Substitutions in an antibody against an ANTAR domain protein

The target is an ANTAR domain-containing protein from Amycolatopsis thailandensis: MHRPDPSGLIEQAKGMIMLMCTCDAEQAFAALREVSRHTQVTLHDVADVIVASGTRTVLTTVDEDTARRIRREVRLRIFGAFEK

The starting antibody Fv, numbered sequentially along each chain: VH: QVQLPESGPRLVKPSETLSLTCSVSGESVSSRDYAWTWIRQHPGKGLEWIGNINYSGITRYSPSLKTRLTISIDTSKNQFYLRLNSATAADTAVYYCARISTEPGPTGYTPHGIDVWGQGTTVTVSS VL: DIVMTQSPLSLPVTPGEPASISCRSSQSDEWLAPFASIDWYLQKPGQSPQLLIYLMDDRASGVPDRFSGSGSGTYFTLKISRVEAEDVGVYYCMQIRRGRLTFGQGTKVEIK

Predicted starting complex, target first:
Amino acid sequence: MHRPDPSGLIEQAKGMIMLMCTCDAEQAFAALREVSRHTQVTLHDVADVIVASGTRTVLTTVDEDTARRIRREVRLRIFGAFEK
Amino acid sequence: QVQLPESGPRLVKPSETLSLTCSVSGESVSSRDYAWTWIRQHPGKGLEWIGNINYSGITRYSPSLKTRLTISIDTSKNQFYLRLNSATAADTAVYYCARISTEPGPTGYTPHGIDVWGQGTTVTVSS
Amino acid sequence: DIVMTQSPLSLPVTPGEPASISCRSSQSDEWLAPFASIDWYLQKPGQSPQLLIYLMDDRASGVPDRFSGSGSGTYFTLKISRVEAEDVGVYYCMQIRRGRLTFGQGTKVEIK
Repeated sequence: MHRPDPSGLIEQAKGMIMLMCTCDAEQAFAALREVSRHTQVTLHDVADVIVASGTRTVLTTVDEDTARRIRREVRLRIFGAFEK
Repeated sequence: QVQLPESGPRLVKPSETLSLTCSVSGESVSSRDYAWTWIRQHPGKGLEWIGNINYSGITRYSPSLKTRLTISIDTSKNQFYLRLNSATAADTAVYYCARISTEPGPTGYTPHGIDVWGQGTTVTVSS
Repeated sequence: DIVMTQSPLSLPVTPGEPASISCRSSQSDEWLAPFASIDWYLQKPGQSPQLLIYLMDDRASGVPDRFSGSGSGTYFTLKISRVEAEDVGVYYCMQIRRGRLTFGQGTKVEIK
């Protein structure tokens, strides 16, 4: 399986968040940064978890416990959000 | 402790407007931590969502009721309101107001459950 | 837009036995599945509904640990490890998607 470079993963994760919350790219990026801050995981690895989870691909950069924490933060802060 | 008593007429005539008030105590309706919702339950049936309003006045309505529905908020009275125009017998139900726990964020606000419910008020639409 | 389908609609129980209620969302985007969640509510006879579980598996304050939630994709489960008499009532799942709330049709739990 081929992984995109770091900036490609971040753009892919932003795209997924834009669809989850019906928000623009600036809001999506801010949401990625929030998840990164709250989990103490780099922006790149947060993006990796989001993209890998949504595409059902195998993670190599974080353990499953960390991936679950990131997915919980996405559920908590992004999924099902009321618009603006 | 937070309380959400509903009030308004218990009997509404067909074609008239169903109007209810939720009087919030123990919490401010202008808090960024919460959104406010109306939910109803027809006799012998399950729960049906009507709509929400947040601290800034942004509303979201059930598609089936949207054309007849207005939800509003008055921060000075610490109340929020339901108006449902052109009432019919199908609107006969118990009406609840309730509080949605939320967290503000860059994509909007995220709900964490409907954590406080009013006691409910029965509204009958009949001639 | 979405429909929440509960099963079973009626669940007779004996106190001390486990119970399980399922809820299925019509939301079909497989890529959202890892991030989806629901709430569970209980309406005891003659009472307003009360929150049991939010974010799929978090118990609300004061809810006993015999209640647990889980789920994957569009399929979610509420379990009661040992039913007690005070657990009777109607259980509702609810999902929020794009700012809209959708309840399941309810599962009536009663002592047989």

All structures and effects on binding here are computational predictions, not measurements.

1. Q: What does light-chain Phe35Asn do? A: It ranks far worse than the reference, initially the starting design. In CDR-L1, Phe35 lies against target Met20, Ile50, Ser53, Arg71 and Val74, whereas the variant cannot be placed reliably. A small polar amide probably cannot fill this largely hydrophobic site.

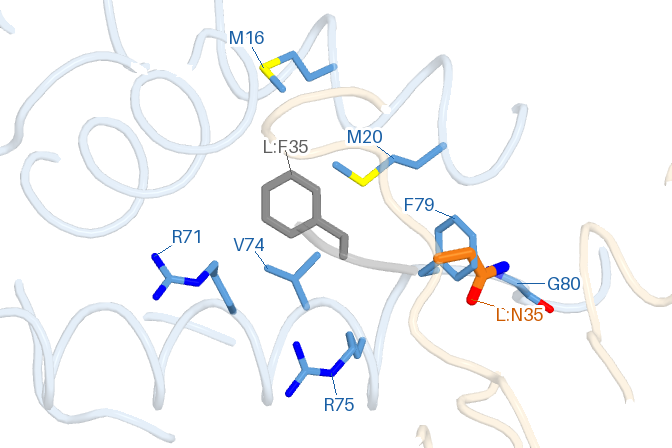
Light-chain Phe35Asn, overlaid on the earlier pose near target Met20, Arg71 and Val74, with the old side chain gray, the new one orange and target residues blue. The close-ups each come from a single predicted structure, whose polar contacts are dashed; the description keeps to bonds found in a majority of the models.

2. Q: How does heavy-chain Gly108Ile fare? A: It is predicted to be neutral and is not kept. This CDR-H3 glycine only grazes the target, while isoleucine reaches target Gln27 and Ala81. Nearby heavy-chain Ile100 and Pro106 lose contacts, which may cancel the gain.

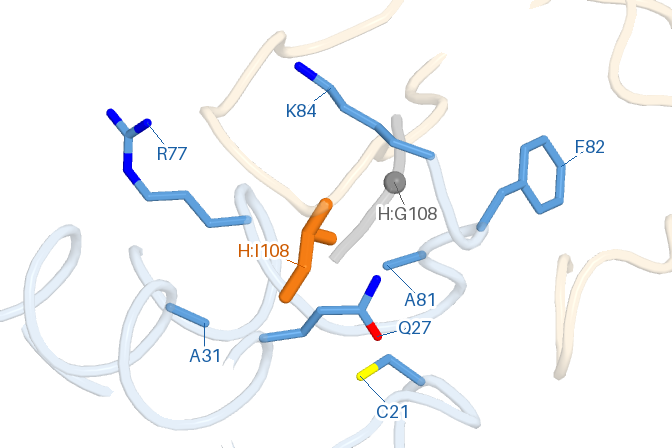
Heavy-chain Gly108Ile with target Gln27, Ala81 and Phe82.

3. Q: What follows from light-chain Trp31Leu? A: The modelled interaction gets weaker. The CDR-L1 tryptophan covers target Met16, Leu19, Met20 and Gly54, but leucine loses the first two. This hydrophobic patch seems to need a broad side chain.

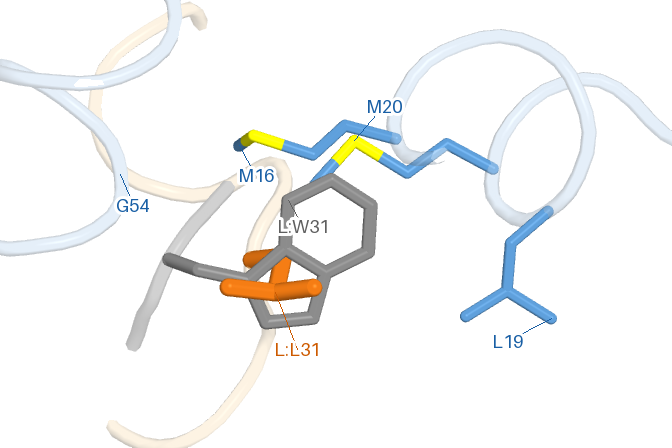
Light-chain Trp31Leu with target Met16, Leu19, Met20 and Gly54.

4. Q: What about light-chain Phe35His + Met56Ile? A: The pair ranks far worse, and no dependable pose emerges. Met56, in CDR-L2, only skims target Arg75 in the reference. Given trial 1, a polar ring in Phe35's hydrophobic site is the likelier cause, though neither substitution is tested alone.

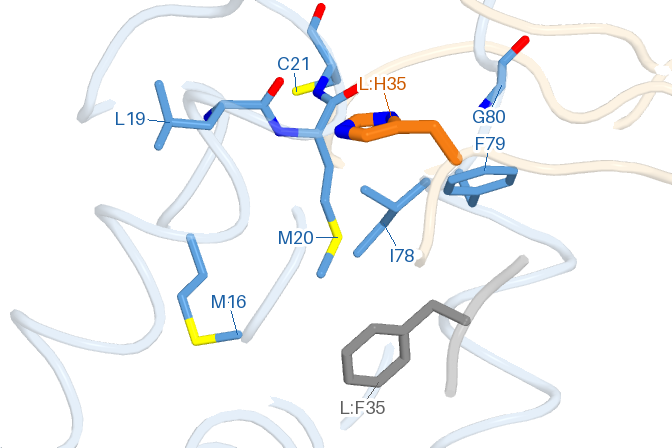
Light-chain Phe35His, overlaid on the earlier pose near target Met20 and Phe79.

5. Q: How does light-chain Arg97Ser compare? A: It ranks about level with the reference, which stays. The CDR-L3 arginine hydrogen-bonds to the backbone of target Met20 and rests against target Phe79, while serine makes no lasting contact. Those interactions appear dispensable here.

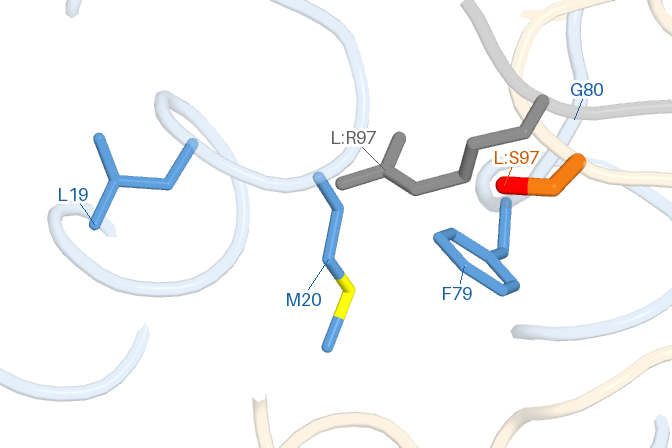
Light-chain Arg97Ser with target Met20 and Phe79.

6. Q: What comes of heavy-chain Pro111Ala + light-chain Asp58Asn? A: The combination is predicted to be deleterious. In CDR-H3, alanine keeps proline's contact with target Phe82 but loses target Gly80. In CDR-L2, a salt bridge to target Arg72 becomes a hydrogen bond. Either the lost ring or the lost charge could be responsible.

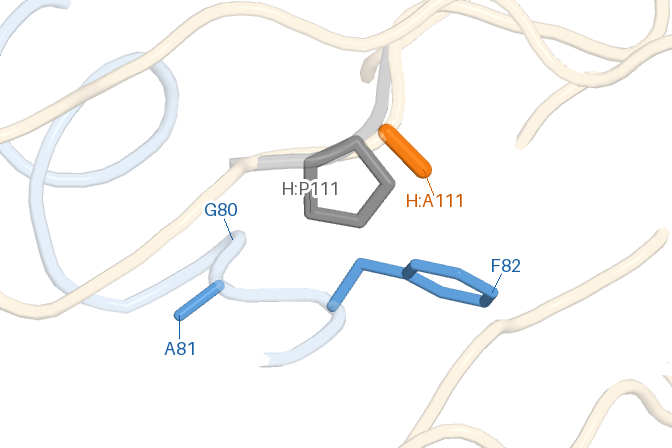
Heavy-chain Pro111Ala with target Gly80, Ala81 and Phe82.

7. Q: How does light-chain Met56Tyr + Leu101Asp rank? A: Worse than the reference. Tyrosine gains packing and a hydrogen bond with target Arg75, but aspartate in CDR-L3 gives up leucine's contact with target Phe82. A charge beside that aromatic ring may cost more than the tyrosine adds.

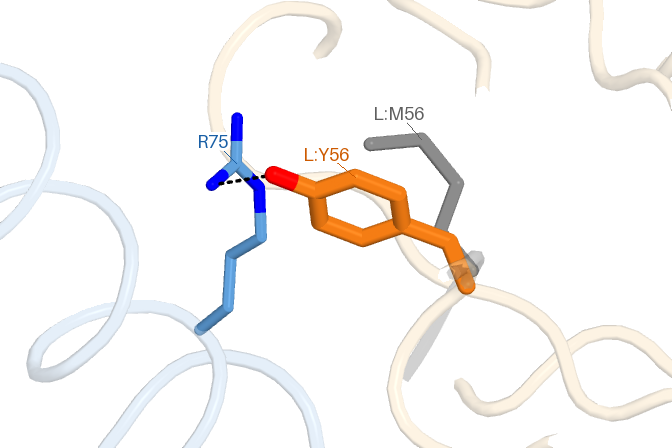
Light-chain Met56Tyr with target Arg75.

8. Q: What happens with heavy-chain Thr107Leu + His112Tyr? A: The modelled interaction gets much stronger, and this becomes the reference. In CDR-H3, leucine retains threonine's contacts with target Cys21 and Cys23 and adds target Gln27, Ala31 and Ile78. Tyrosine, like histidine, lies against target Leu76. Fuller hydrophobic packing is a plausible reason, but the two substitutions cannot be separated.

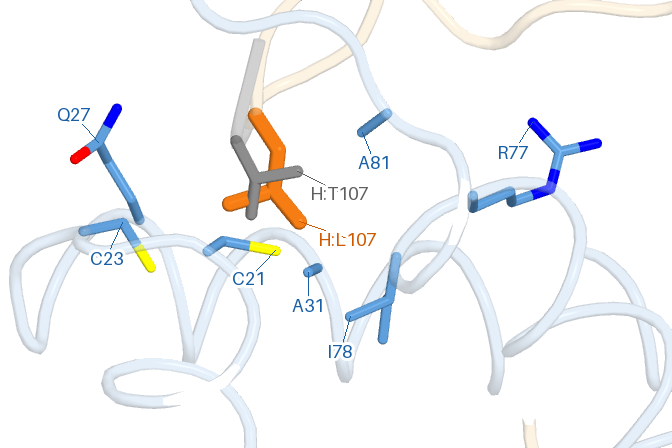
Heavy-chain Thr107Leu with target Cys21, Cys23, Gln27, Ala31 and Ile78.

9. Q: What is the effect of light-chain Gly99Glu? A: It ranks worse. The CDR-L3 glycine sits at the edge of target Ala81 and Phe82, and glutamate finds no stable partner. Light-chain Trp31 and Phe35 also lose hydrophobic contacts, suggesting that the added side chain shifts the fit.

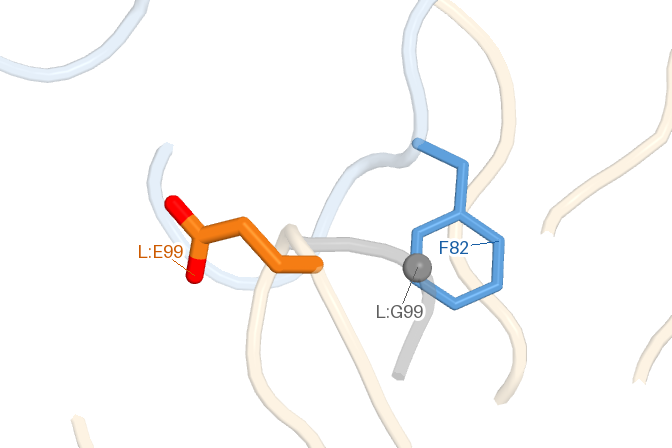
Light-chain Gly99Glu near target Phe82, with the old binder overlaid on the new pose.

10. Q: What does heavy-chain Pro106Tyr bring? A: The ranking hardly moves, so the reference stands. The CDR-H3 proline meets target Ala30, Ala31 and Glu34, while tyrosine meets target Gln27 and Ala30. In this background, the exchange looks roughly even.

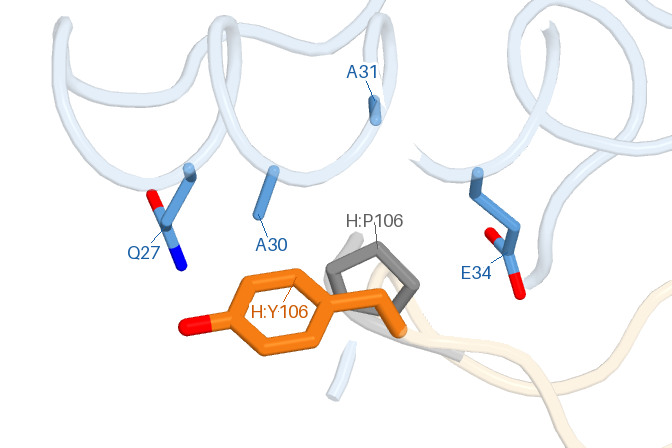
Heavy-chain Pro106Tyr with target Gln27, Ala30, Ala31 and Glu34.

11. Q: How does light-chain Phe35Tyr + Arg98Leu fare? A: It is predicted to be strongly deleterious. Tyrosine hydrogen-bonds to target Ser53 and reaches target Arg75 and Phe79, but leaves target Met20 and Ile50. In CDR-L3, leucine loses arginine's hydrogen bonds to target Thr22 and the backbone of target Leu19 and Met20. The displaced ring and the missing bonds may both contribute.

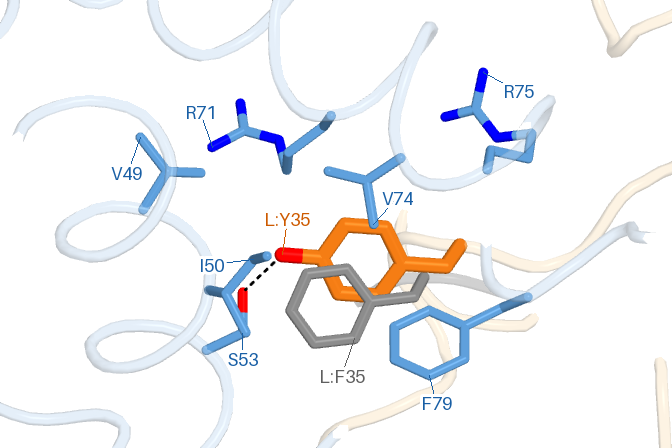
Light-chain Phe35Tyr with target Ile50, Ser53, Arg71, Val74, Arg75 and Phe79.

12. Q: What results from light-chain Ile96Pro? A: The predicted effect is neutral, and it is not carried forward. The CDR-L3 isoleucine touches target Phe82, whereas proline only brushes target Phe79 and Gly80. Other binder residues around target Phe82 may make this contact expendable.

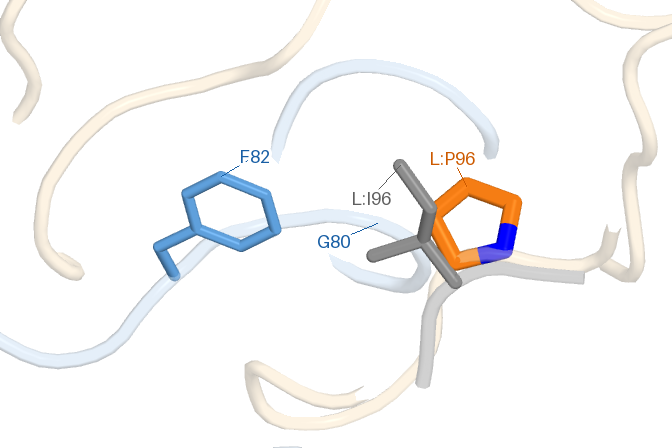
Light-chain Ile96Pro with target Gly80 and Phe82.

13. Q: What about heavy-chain Tyr109Leu + light-chain Ser37Asn? A: The pair ranks better and becomes the reference. In CDR-H3, leucine preserves both the packing and the backbone-to-backbone hydrogen bond with target Phe82, so a ring seems unnecessary. In CDR-L1, asparagine keeps serine's contact with target Arg75 and adds target Phe79. Heavy-chain Ala35 also gains contact with target Phe82. Neither substitution can be credited alone.

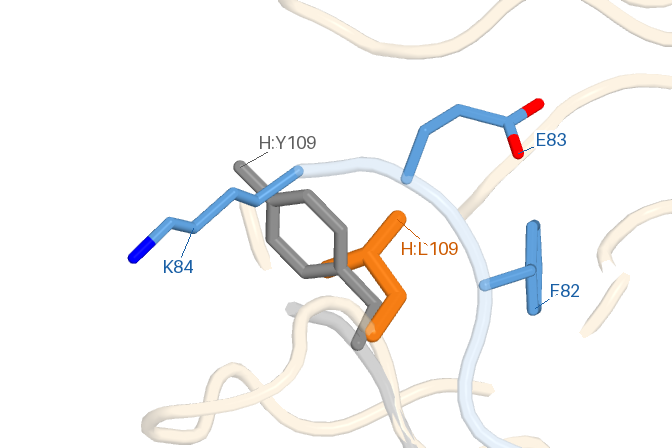
Heavy-chain Tyr109Leu with target Phe82, Glu83 and Lys84.

14. Q: What follows from heavy-chain Glu103Asp + light-chain Asn37Asp? A: The modelled interaction gets much weaker. The shorter CDR-H3 acid still forms a salt bridge with target Arg77, but light-chain Asp37 loses target Phe79 and scarcely reaches target Arg75. A charge may be poorly tolerated beside that ring, although the shortened bridge could also matter.

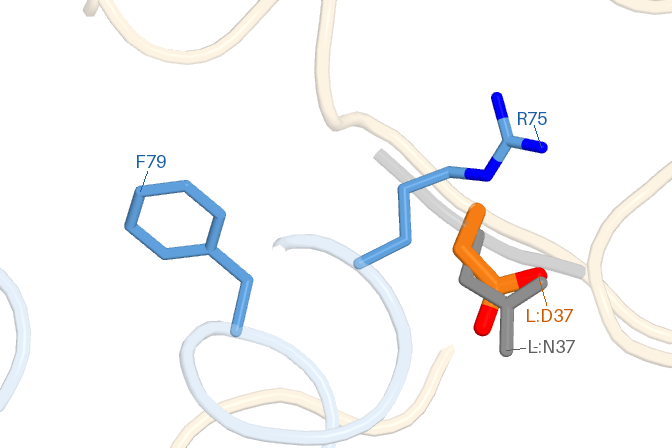
Light-chain Asn37Asp with target Arg75 and Phe79.

15. Q: How does light-chain Trp31Leu + Arg97His compare? A: It ranks far worse. Leucine again loses target Met16 and Leu19, and histidine keeps none of arginine's packing or hydrogen bonds with target Met20 and Phe79. Trial 3 implicates the leucine. Serine at 97 was neutral in the starting design, so histidine's share is uncertain.

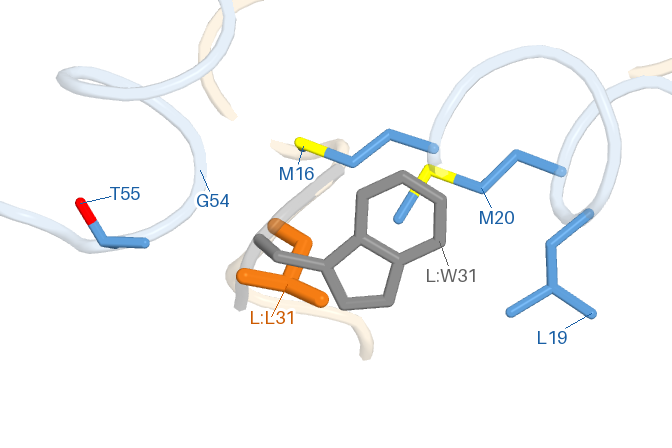
Light-chain Trp31Leu with target Met16, Leu19, Met20 and Gly54.

16. Q: What does heavy-chain Asn54Ser + Thr102Leu do? A: It is predicted to be deleterious. Position 54, in CDR-H2, stays peripheral, near target Glu83 before and target Lys84 after. Position 102, in CDR-H3, touches target Phe82 either way. The contacts do not explain the decline.

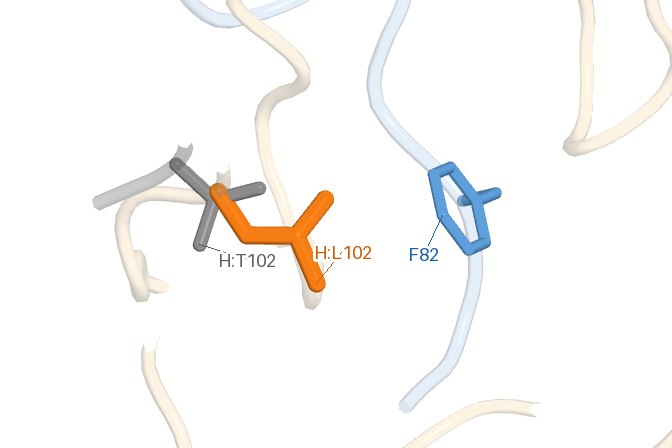
Heavy-chain Thr102Leu with target Phe82.

17. Q: How does heavy-chain Gly108Gln + light-chain Glu30Tyr rank? A: Far worse than the reference. Glutamine, like glycine, only skirts target Phe82, Glu83 and Lys84. In CDR-L1, tyrosine lies against target Arg56 but cannot reproduce glutamate's salt bridge, and several light-chain contacts with target Phe79 vanish. Since position 108 tolerated isoleucine earlier, the lost charge is the likelier, though unproven, cause.

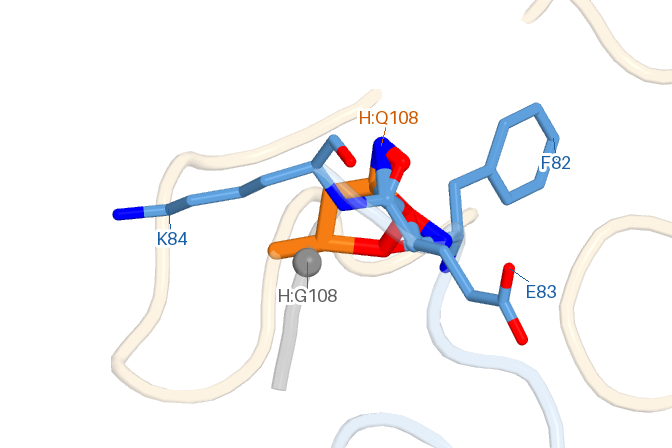
Heavy-chain Gly108Gln with target Phe82, Glu83 and Lys84.

18. Q: What happens with heavy-chain Pro106Tyr in the current reference? A: It is predicted to be beneficial and is kept. Here proline contacts target Ala30 and Glu34 and makes a backbone hydrogen bond with target Gln27. Tyrosine lies against target Gln27 and Ala30, with hydrogen bonds involving backbone to target Glu34 and Lys84. The same substitution was neutral in trial 10, so the gain seems to depend on the background introduced in trial 13.

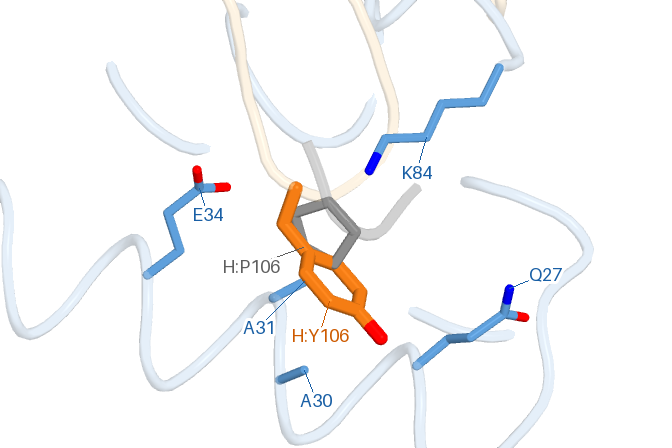
Heavy-chain Pro106Tyr with target Gln27, Ala30, Glu34 and Lys84.

The best design carries heavy-chain Pro106Tyr + Thr107Leu + Tyr109Leu + His112Tyr and light-chain Ser37Asn. It ranks far better than the start and has a confidently predicted interface.

Its sequence is: VH: QVQLPESGPRLVKPSETLSLTCSVSGESVSSRDYAWTWIRQHPGKGLEWIGNINYSGITRYSPSLKTRLTISIDTSKNQFYLRLNSATAADTAVYYCARISTEPGYLGLTPYGIDVWGQGTTVTVSS VL: DIVMTQSPLSLPVTPGEPASISCRSSQSDEWLAPFANIDWYLQKPGQSPQLLIYLMDDRASGVPDRFSGSGSGTYFTLKISRVEAEDVGVYYCMQIRRGRLTFGQGTKVEIK

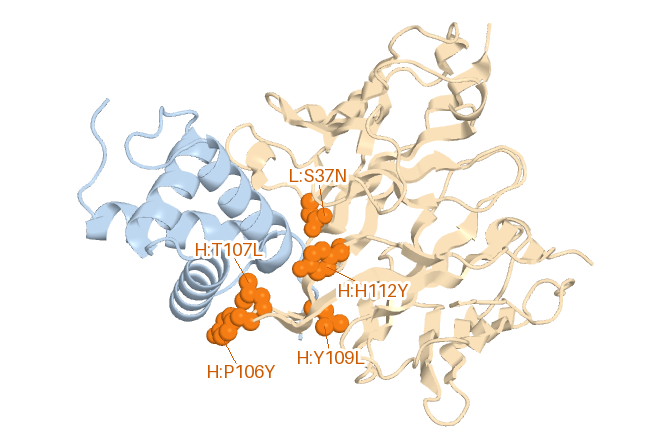
The final complex, with the target pale blue, the binder pale orange and the side chains that differ from the start as orange spheres.

What does this target want from a binder? The predictions most clearly favor large hydrophobic rings in CDR-L1: light-chain Phe35 against target Met20, Ile50 and Val74, and light-chain Trp31 over target Met16 and Leu19. In CDR-H3, they favor heavy-chain Leu107 against target Cys21, Ala31 and Ile78, Leu109 against target Phe82 and Tyr112 against target Leu76, together with a neutral light-chain Asn37 by target Arg75 and Phe79. These arrived in pairs, so their individual worth is unknown. With them in place, heavy-chain Tyr106 is favored too.

The best-ranked design also keeps acids at light-chain 30 and 58 and heavy-chain 103, facing target Arg56, Arg72 and Arg77, and the hydrogen-bonding light-chain Arg98. The predictions argue against a polar residue at light-chain 35, a smaller one at light-chain 31 and glutamate at light-chain 99. Less certainly, they disfavor removing those salt bridges or placing aspartate at light-chain 37 or 101, beside target Phe79 and Phe82.